Designing a helical minibinder against bacterial archease

The target was a bacterial archease, a member of a protein family associated with RNA ligation. The sequence used may represent one domain of the protein.

Target sequence: MSGKGFEILEHPADIGFRAFGQTREELFENAAAALFYLTCGMSAVEERESREIAATGKDEETLLYGWLAELLAVAETEHLVFRRVDVTALGAESVRGTAYGEAYDAARHEMGTNIKAITFHQMKVEETAEGWSARVFVDV

The binder was a helical miniprotein of 75 residues, starting from this sequence: VSREELAERLHEVQALYHEALDQERDVRREIEAGGGRASPEQERRLRELRRAAERYKRQMDRVLDQLAELYAAAQ

Here is the predicted structure of the unmutated complex.
């Protein structure tokens, strides 16, 4: 799990993750991967469909929030489970990517945490000499 | 307005946004279960839910802008 660019954070009233990347793009991809892992695990989901995802935000934290919230919203609206995302463009205030997955199938998909929302509480995005990191908590 | 207040408001509006999306998905499932053709009442309901979701999304965007402004001012 830790070799996938993220680690899950568990605290008595909260669930979340810390994501990492050598680039901003990798950070956004790995934060998305953590979200996918929490919702359905990654081992049972196949890449049969894709969706374009776009978000904006005026700083790193609001941009990452928008990115994760849009991924959650698209999955919910279209009843999809995602396995992977590629960030295709990332600017100072915008991100675009392609999320890959398939229609939810109760016979094949083990549901994990039911995530109601991305929270801004304790959200943090940092750039250091060693790369990028983010801390995100979710409402379950 | 404090950062904590804006974060709480963002959380509340996001919950309303997701509720509207959930209801839209449920109506679409009803349409599929009934053969795929939406009734006029189902079409009206979808439009109402989409407009509500758009309003909540705009509110979220405004709160996110305010959060970014507070962060910039603190630097």
């Amino acid at each position: 799990m830790s070799g996938k660019g993220f680690e899950i954070l568990e605290h008595p009233a909260d669930i979340g993750f810390r994501a990492f990347g050598q680039t901003r793009e990798e950070l956004f991809e790995n934060a998305a991967a953590a979200l996918f892992y929490l919702t359905c695990g990654m081992s049972a989901v196949e890449e049969r469909e894709s969706r374009e995802i776009a978000a904006t935000g005026k700083d790193e934290e609001t941009l990452l929030y928008g990115w994760l919230a849009e991924l959650l919203a698209v999955a919910e609206t279209e009843h999809l489970v995602f396995r992977r995302v590629d960030v295709t463009a990332l600017g100072a205030e915008s991100v675009r990517g392609t999320a890959y997955g398939e229609a939810y199938d109760a016979a094949r998909h083990e549901m994990g945490t039911n995530i109601k929302a991305i929270t801004f509480h304790q959200m943090k995005v940092e750039e250091t000499a060693e790369g990028w990191s983010a801390r995100v908590f979710v409402d379950v | 307005v404090s950062r904590e207040e804006l974060a709480e408001r963002l959380h509340e509006v996001q919950a309303l946004y997701h509720e509207a999306l959930d209801q839209e998905r449920d109506v679409r499932r009803e349409i599929e279960a009934g053969g795929g053709r939406a009734s006029p009442e189902q079409e009206r309901r979808l439009r109402e839910l989409r407009r509500a979701a758009e309003r909540y999304k705009r509110q979220m965007d405004r709160v996110l802008d305010q959060l970014a402004e507070l962060y910039a001012a603190a630097q």

The site on the target combined a helix, running from Glu61 through Tyr65 and Ala73 to Thr77, with strand residues Lys116 to Ile118 and Asp139. Loops supplied Lys58, Asp59, His79 and the stretch from Thr119 to Met123. All structures and binding effects described here were computational predictions, with no experimental measurements behind them.

Each trial made one or two replacements in the best design so far, the incumbent, and was compared with it. The first incumbent was the starting design, which had no reliably predicted binding pose.

Trial 1. L21A, in the binder's first helix, ranked lower than the start. Alanine removed most of a hydrophobic side chain, but neither design had a dependable pose, so the loss could not be traced to a contact.

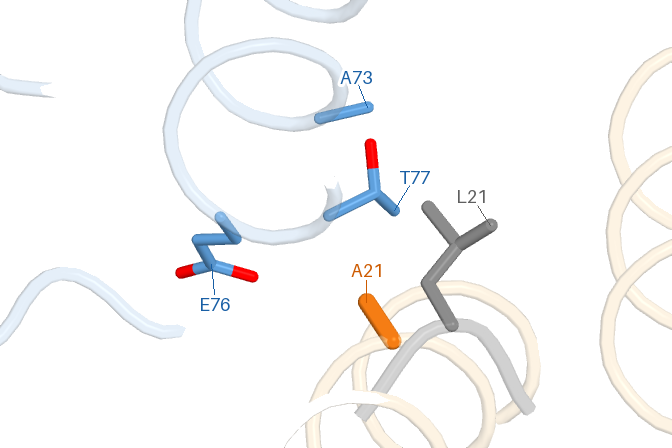
L21A near target Ala73, Glu76 and Thr77, with the old side chain gray, the new one orange and the target's residues blue. Only one of the repeated predictions is pictured each time, with dashes for its possible hydrogen bonds; the text counts only contacts that most of the models share.

Trial 2. With L10E and L21M together, computed binding went down. One leucine of the first helix became an acid and the other a more flexible hydrophobic residue. The pose remained uncertain, and the two effects could not be separated.

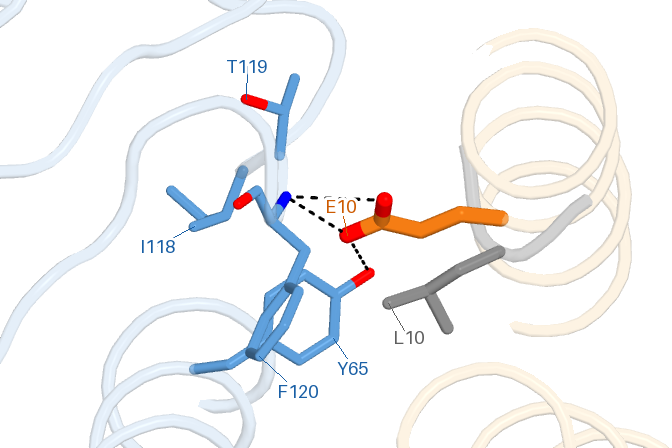
L10E with target Tyr65, Ile118, Thr119 and Phe120.

Trial 3. L10N on its own was inferior by the score. Asparagine is close to leucine in size but polar, which hinted that hydrophobic character mattered here, although there were no trustworthy contacts to confirm it.

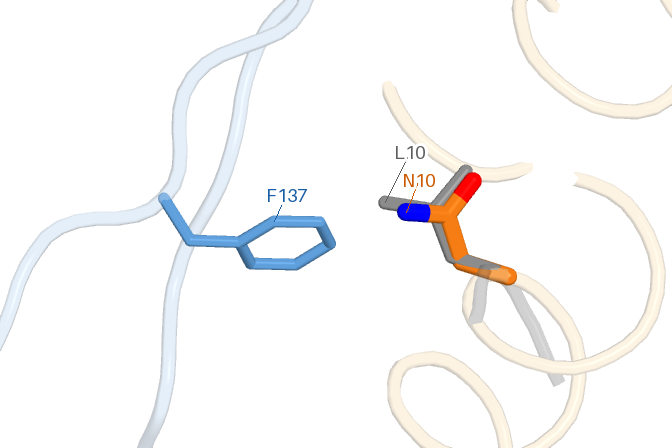
L10N near target Phe137, with the old binder laid onto the new pose.

Trial 4. The pair R3K and L21W ranked lower. The first replacement kept a positive charge near the binder's amino terminus, while the second introduced a bulky ring. With the binder's placement still unresolved, neither could be singled out, and the start remained the incumbent.

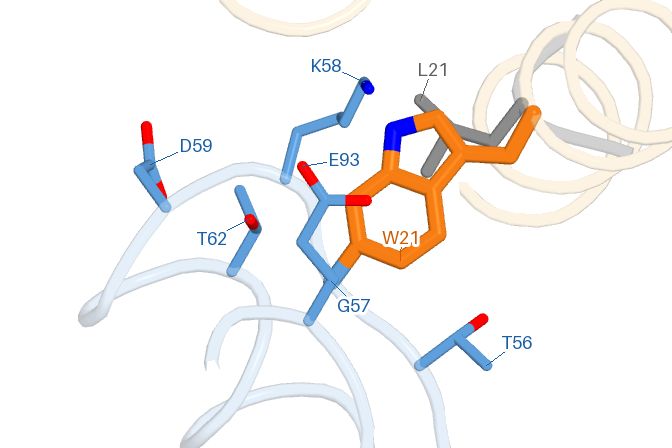
L21W near target Lys58, Asp59 and Thr62, with the old binder laid onto the new pose.

Trial 5. Y71K, in the second helix, was predicted to stabilize the complex greatly. A credible pose appeared, in which the binder's Lys71 formed a salt bridge with target Glu61. That edge of the site is acidic, so a flexible, positive side chain plausibly suited it better than tyrosine, though one bridge may not explain the whole gain. The design with Lys71 became the incumbent.

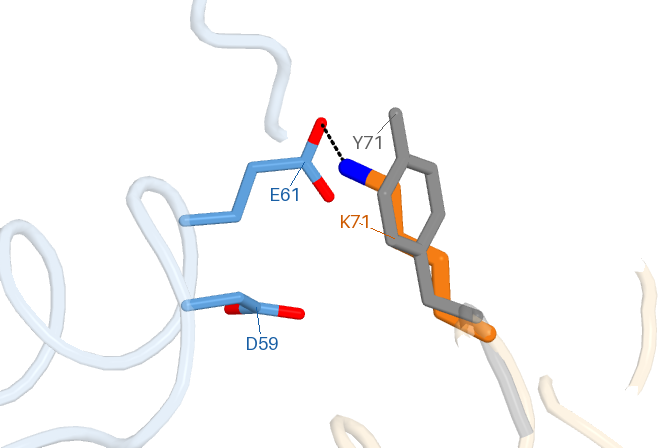
Y71K with target Asp59 and Glu61.

Trial 6. L67V sent computed binding sharply down. Leu67, on the binder's second helix, had rested against target Phe120, and with valine the pose was no longer reliable. Valine is shorter and less favorable in helices, so it may have failed to reach the ring, weakened the helix, or both.

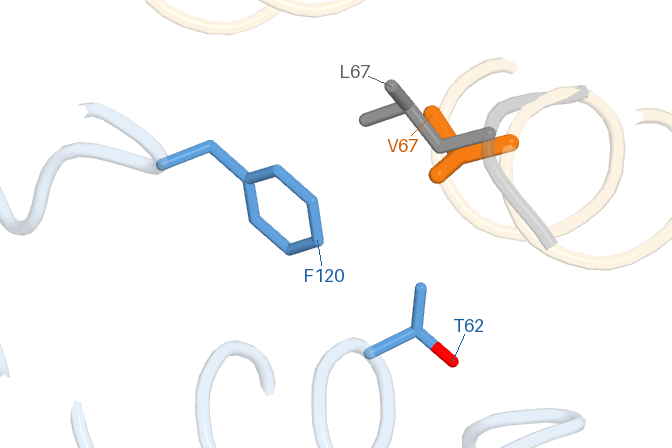
L67V with target Thr62 and Phe120.

Trial 7. L21V was inferior to the incumbent by the score. The binder's Leu21 had lain against Ala73 and Glu76 of the target helix, whereas valine touched Thr77 instead. Every design that had replaced this leucine had now fared worse, two of them with no other change, suggesting that its reach and shape suited the spot.

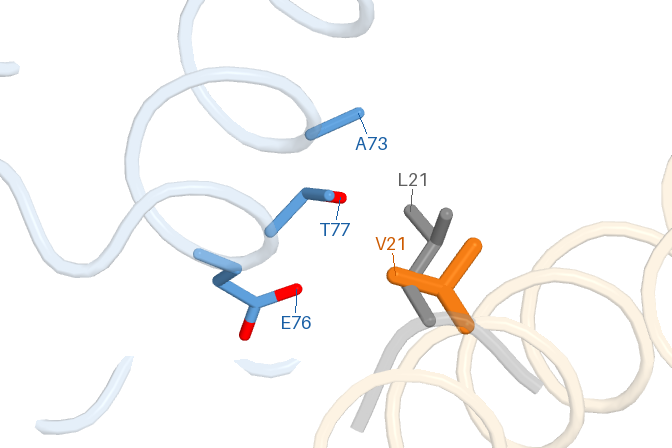
L21V with target Ala73, Glu76 and Thr77.

Trial 8. L10Y was predicted to destabilize the complex severely. The binder's Leu10 had nestled against target Tyr65 and Phe120; tyrosine kept Tyr65 but exchanged Phe120 for Ala69, and the pose shifted. Binder Gln14 lost its hydrogen bond to Tyr65, while binder His11 left Asp139 to touch Ala117 and hydrogen-bond to Tyr65 and the Ile118 backbone. The larger ring apparently did not fit where leucine had, and the new contacts did not compensate.

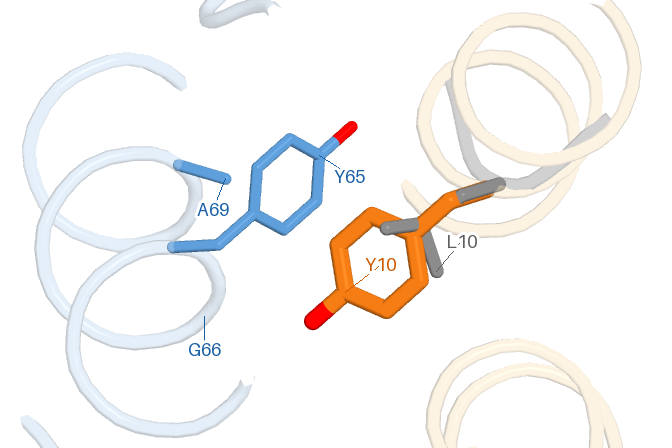
L10Y with target Tyr65, Gly66 and Ala69, the old binder laid onto the new pose.

Trial 9. With H18M, computed binding went up substantially. In the binder's first helix, His18 had contacted target Leu72 and Glu76 and hydrogen-bonded to the latter. Methionine gave up that bond, kept both contacts and added Ala73. Elsewhere, binder Ala7 settled against Phe120 and binder Arg25 gained a salt bridge with Glu76. A flexible, nonpolar chain probably matched the Leu72 and Ala73 surface better, leaving the acid to a charged partner. Met18 joined Lys71 in the new incumbent.

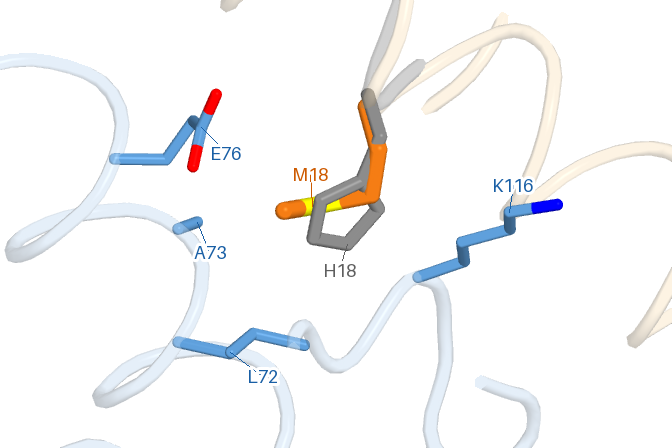
H18M with target Leu72, Ala73, Glu76 and Lys116.

Trial 10. R29D combined with K71R left computed binding about level. The binder's Arg29 had leaned on target His79 and hydrogen-bonded to it, while aspartate made no lasting contact. At position 71, arginine formed a salt bridge with Asp59 in place of Glu61, which it still touched. Either positive residue could evidently find an acid there, though opposing effects of the two replacements could not be excluded. Neither was kept.

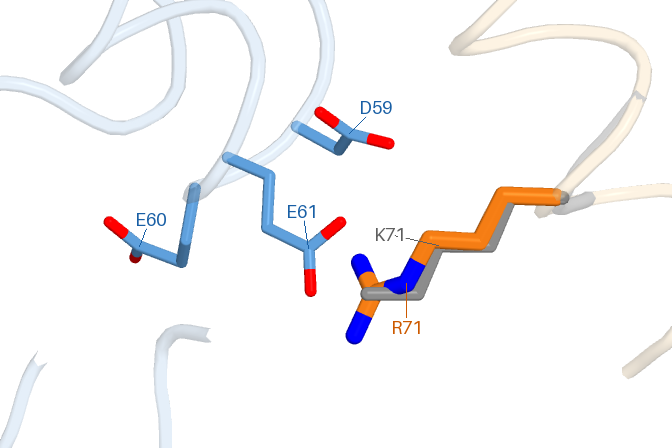
K71R with target Asp59, Glu60 and Glu61.

Trial 11. G34A made no appreciable difference to the ranking. This position, at the end of the binder's first helix, had no persistent contact with the target as glycine or as alanine. The added methyl group had nothing on the target to engage, and glycine stayed.

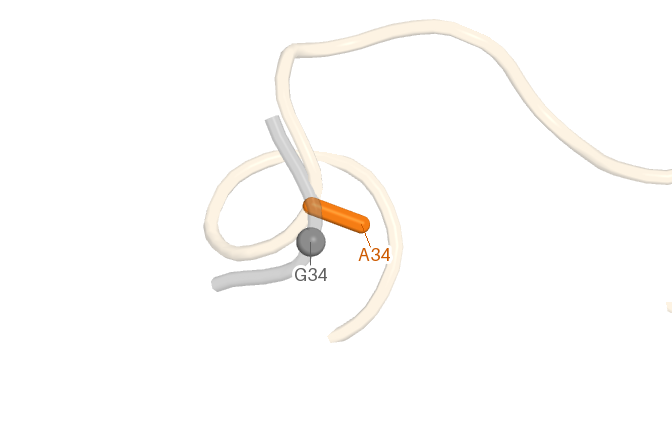
G34A, with no target residue close enough to be drawn.

Trial 12. L10K ranked far lower. The binder's Leu10 had been seated against target Tyr65 and Phe120, and with lysine no dependable pose remained. Lysine has a long hydrocarbon stem, but placing its charged tip beside those rings would probably cost favorable interactions with water.

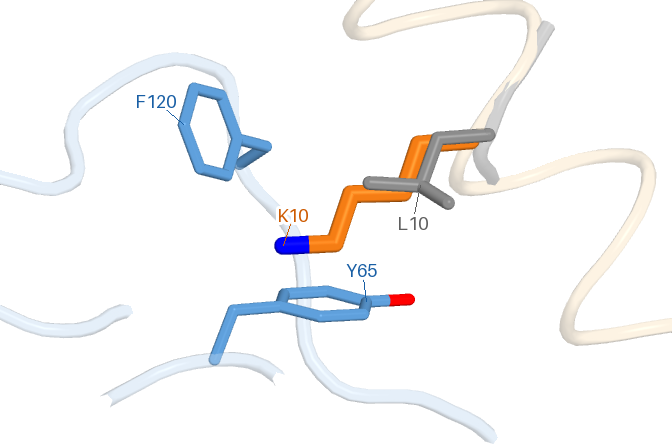
L10K with target Tyr65 and Phe120, the variant laid onto the earlier design's pose.

Trial 13. D22V was about equal to the incumbent by the score. The binder's Asp22 had sat against target Glu76, bringing two negative charges together. Valine removed that pairing but only grazed Glu76, and binder Arg25 lost its close packing on the same residue. Any relief from repulsion may have been small or offset by poorer packing, and Asp22 was retained.

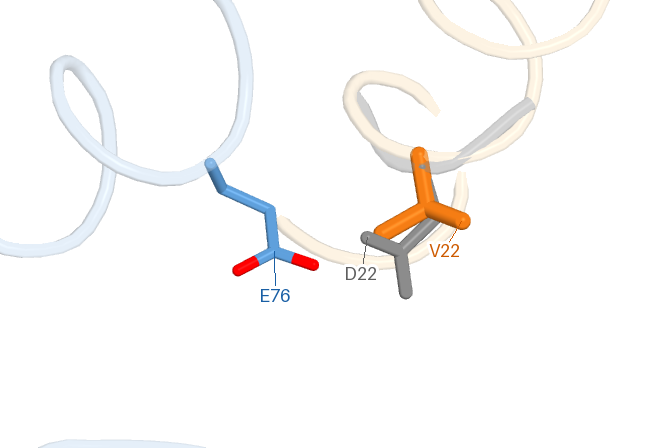
D22V with target Glu76.

Trial 14. For L10F, computed binding went down steeply. Leucine's contacts with target Tyr65 and Phe120 again gave way to an uncertain pose. Phenylalanine lacks tyrosine's hydroxyl and is thoroughly nonpolar, so hydrophobicity alone was not enough. Taken together, the variants suggested that binder position 10 needed leucine's size and shape as well as its nonpolar character.

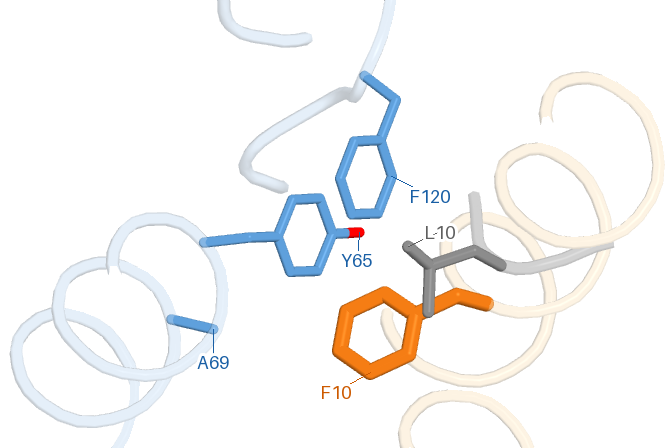
L10F with target Tyr65, Ala69 and Phe120.

Trial 15. H11T together with Y17R, both in the first helix, was superior by the score. The binder's His11 had touched and hydrogen-bonded to target Asp139; threonine kept only the touch. Tyr17 had lain on target Ala73, whereas arginine formed a salt bridge with Glu70. Binder Gln14 gained packing on Ile118, while binder Arg3 lost a salt bridge with Glu61, and binder Arg25 and Ala68 lost packing on Glu76 and Lys58, respectively. The new charge pair and a closer fit at the strand were both plausible contributors, but neither replacement was tested alone. Both passed into the incumbent.

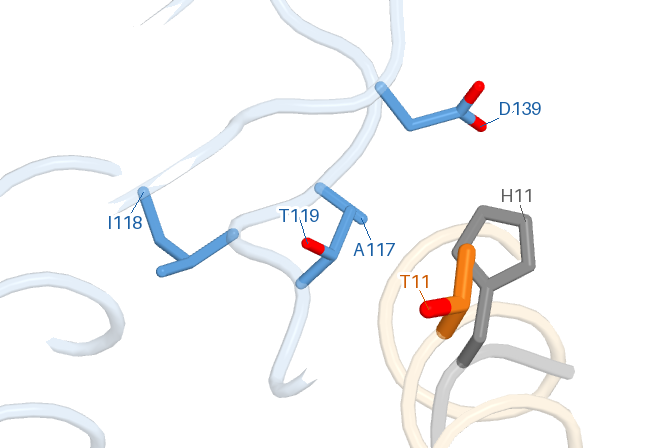
H11T with target Ala117, Ile118, Thr119 and Asp139.

Trial 16. A15L was predicted to leave the stability of the complex essentially unchanged. The binder's Ala15 had only brushed target Lys116 and Ala117, and leucine made fuller contact with both. However, binder Gln14 lost its packing on Ile118, as did binder Asp22 on Glu76. The added bulk seemed to trade one set of contacts for another, and it was not adopted.

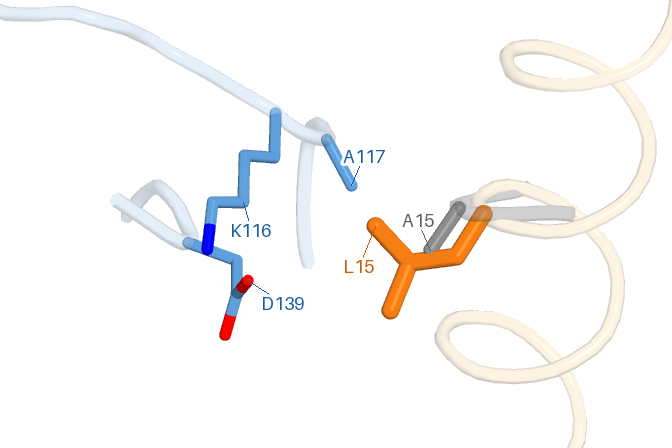
A15L with target Lys116, Ala117 and Asp139.

Trial 17. R29L ranked about level with the incumbent. The hydrogen bond from binder Arg29 to target His79 disappeared, and leucine found no regular partner. In agreement with the earlier aspartate variant, this suggested that the peripheral bond contributed little. Arg29 stayed.

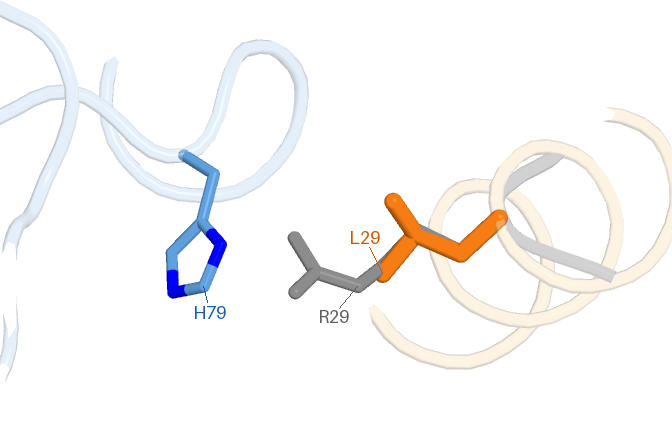
R29L with target His79.

Trial 18. With A68S, computed binding held roughly steady. Ala68, on the binder's second helix, had just skimmed target Lys58, Asp59 and Thr62. Serine hydrogen-bonded to Asp59 and Thr62, and binder Lys71 gained contact with Asp59. Such bonds replace ones the same groups could make with water, which may explain the lack of net benefit. Alanine was kept.

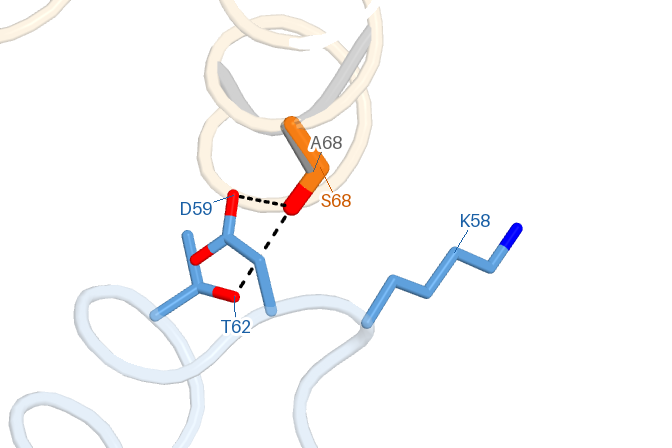
A68S with target Lys58, Asp59 and Thr62.

Trial 19. The combination of M18T and A68G was far inferior by the score. The binder's Met18 had covered target Leu72, Ala73 and Glu76; threonine instead touched Lys116 and hydrogen-bonded to its backbone. Gly68, like alanine, scarcely met Lys58, Asp59 and Thr62. Binder Asp65 lost its salt bridge with Lys58, although binder Arg3 regained one with Glu61 and Lys71 gained contact with Asp59. Losing methionine's packing was a likely cost, but glycine can also loosen a helix, and the two effects were not separated.

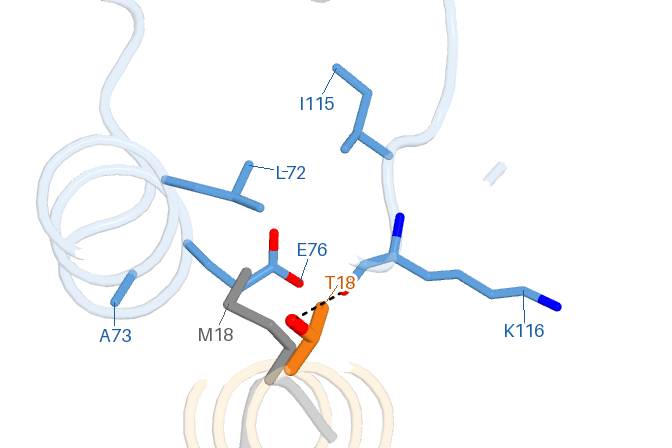
M18T with target Leu72, Ala73, Glu76, Ile115 and Lys116.

The best design overall was the one from trial 15, carrying H11T, Y17R, H18M and Y71K. It ranked far higher than the start and had a confidently predicted interface.

Final sequence: VSREELAERLTEVQALRMEALDQERDVRREIEAGGGRASPEQERRLRELRRAAERYKRQMDRVLDQLAELKAAAQ

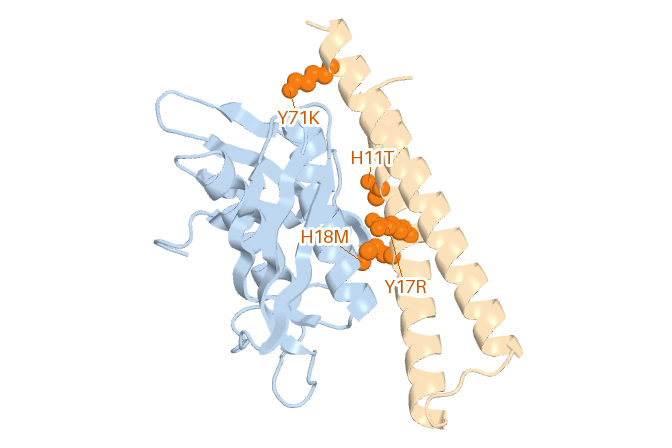
The whole final complex, with the target pale blue, the binder pale orange and the side chains that differ from the start as orange spheres.

The predictions favored, first, well-fitted nonpolar side chains on two patches of the target. Around target Tyr65 and Phe120, the binder's Leu10 touched both rings, Leu67 and Ala7 met Phe120, and Leu64 met Tyr65 and Thr62. Farther along the target helix, binder Met18 covered Leu72, Ala73 and Glu76, with Leu21 beside it on Ala73. Between these patches, binder Gln14 hydrogen-bonded to Tyr65 and the Ile118 backbone, although it was never varied.

Second, they favored positive side chains facing the target's acids. The clearest case was binder Lys71 at Glu61, where arginine also appeared acceptable. Binder Arg17 paired with Glu70, with its predicted benefit seen only alongside Thr11, and binder Arg25 paired with Glu76 but was not itself tested.

The replacements to avoid, by these predictions, were aromatic, polar or charged residues at binder position 10, shorter side chains in place of Leu21 or Leu67, and threonine at 18 combined with glycine at 68. The changes tried singly at binder positions 15, 22, 29, 34 and 68 made little difference, even when they added hydrogen bonds or packing. What the modelled target rewarded was closely fitting leucines and a methionine on its nonpolar patches, with positive charge at its acidic edge.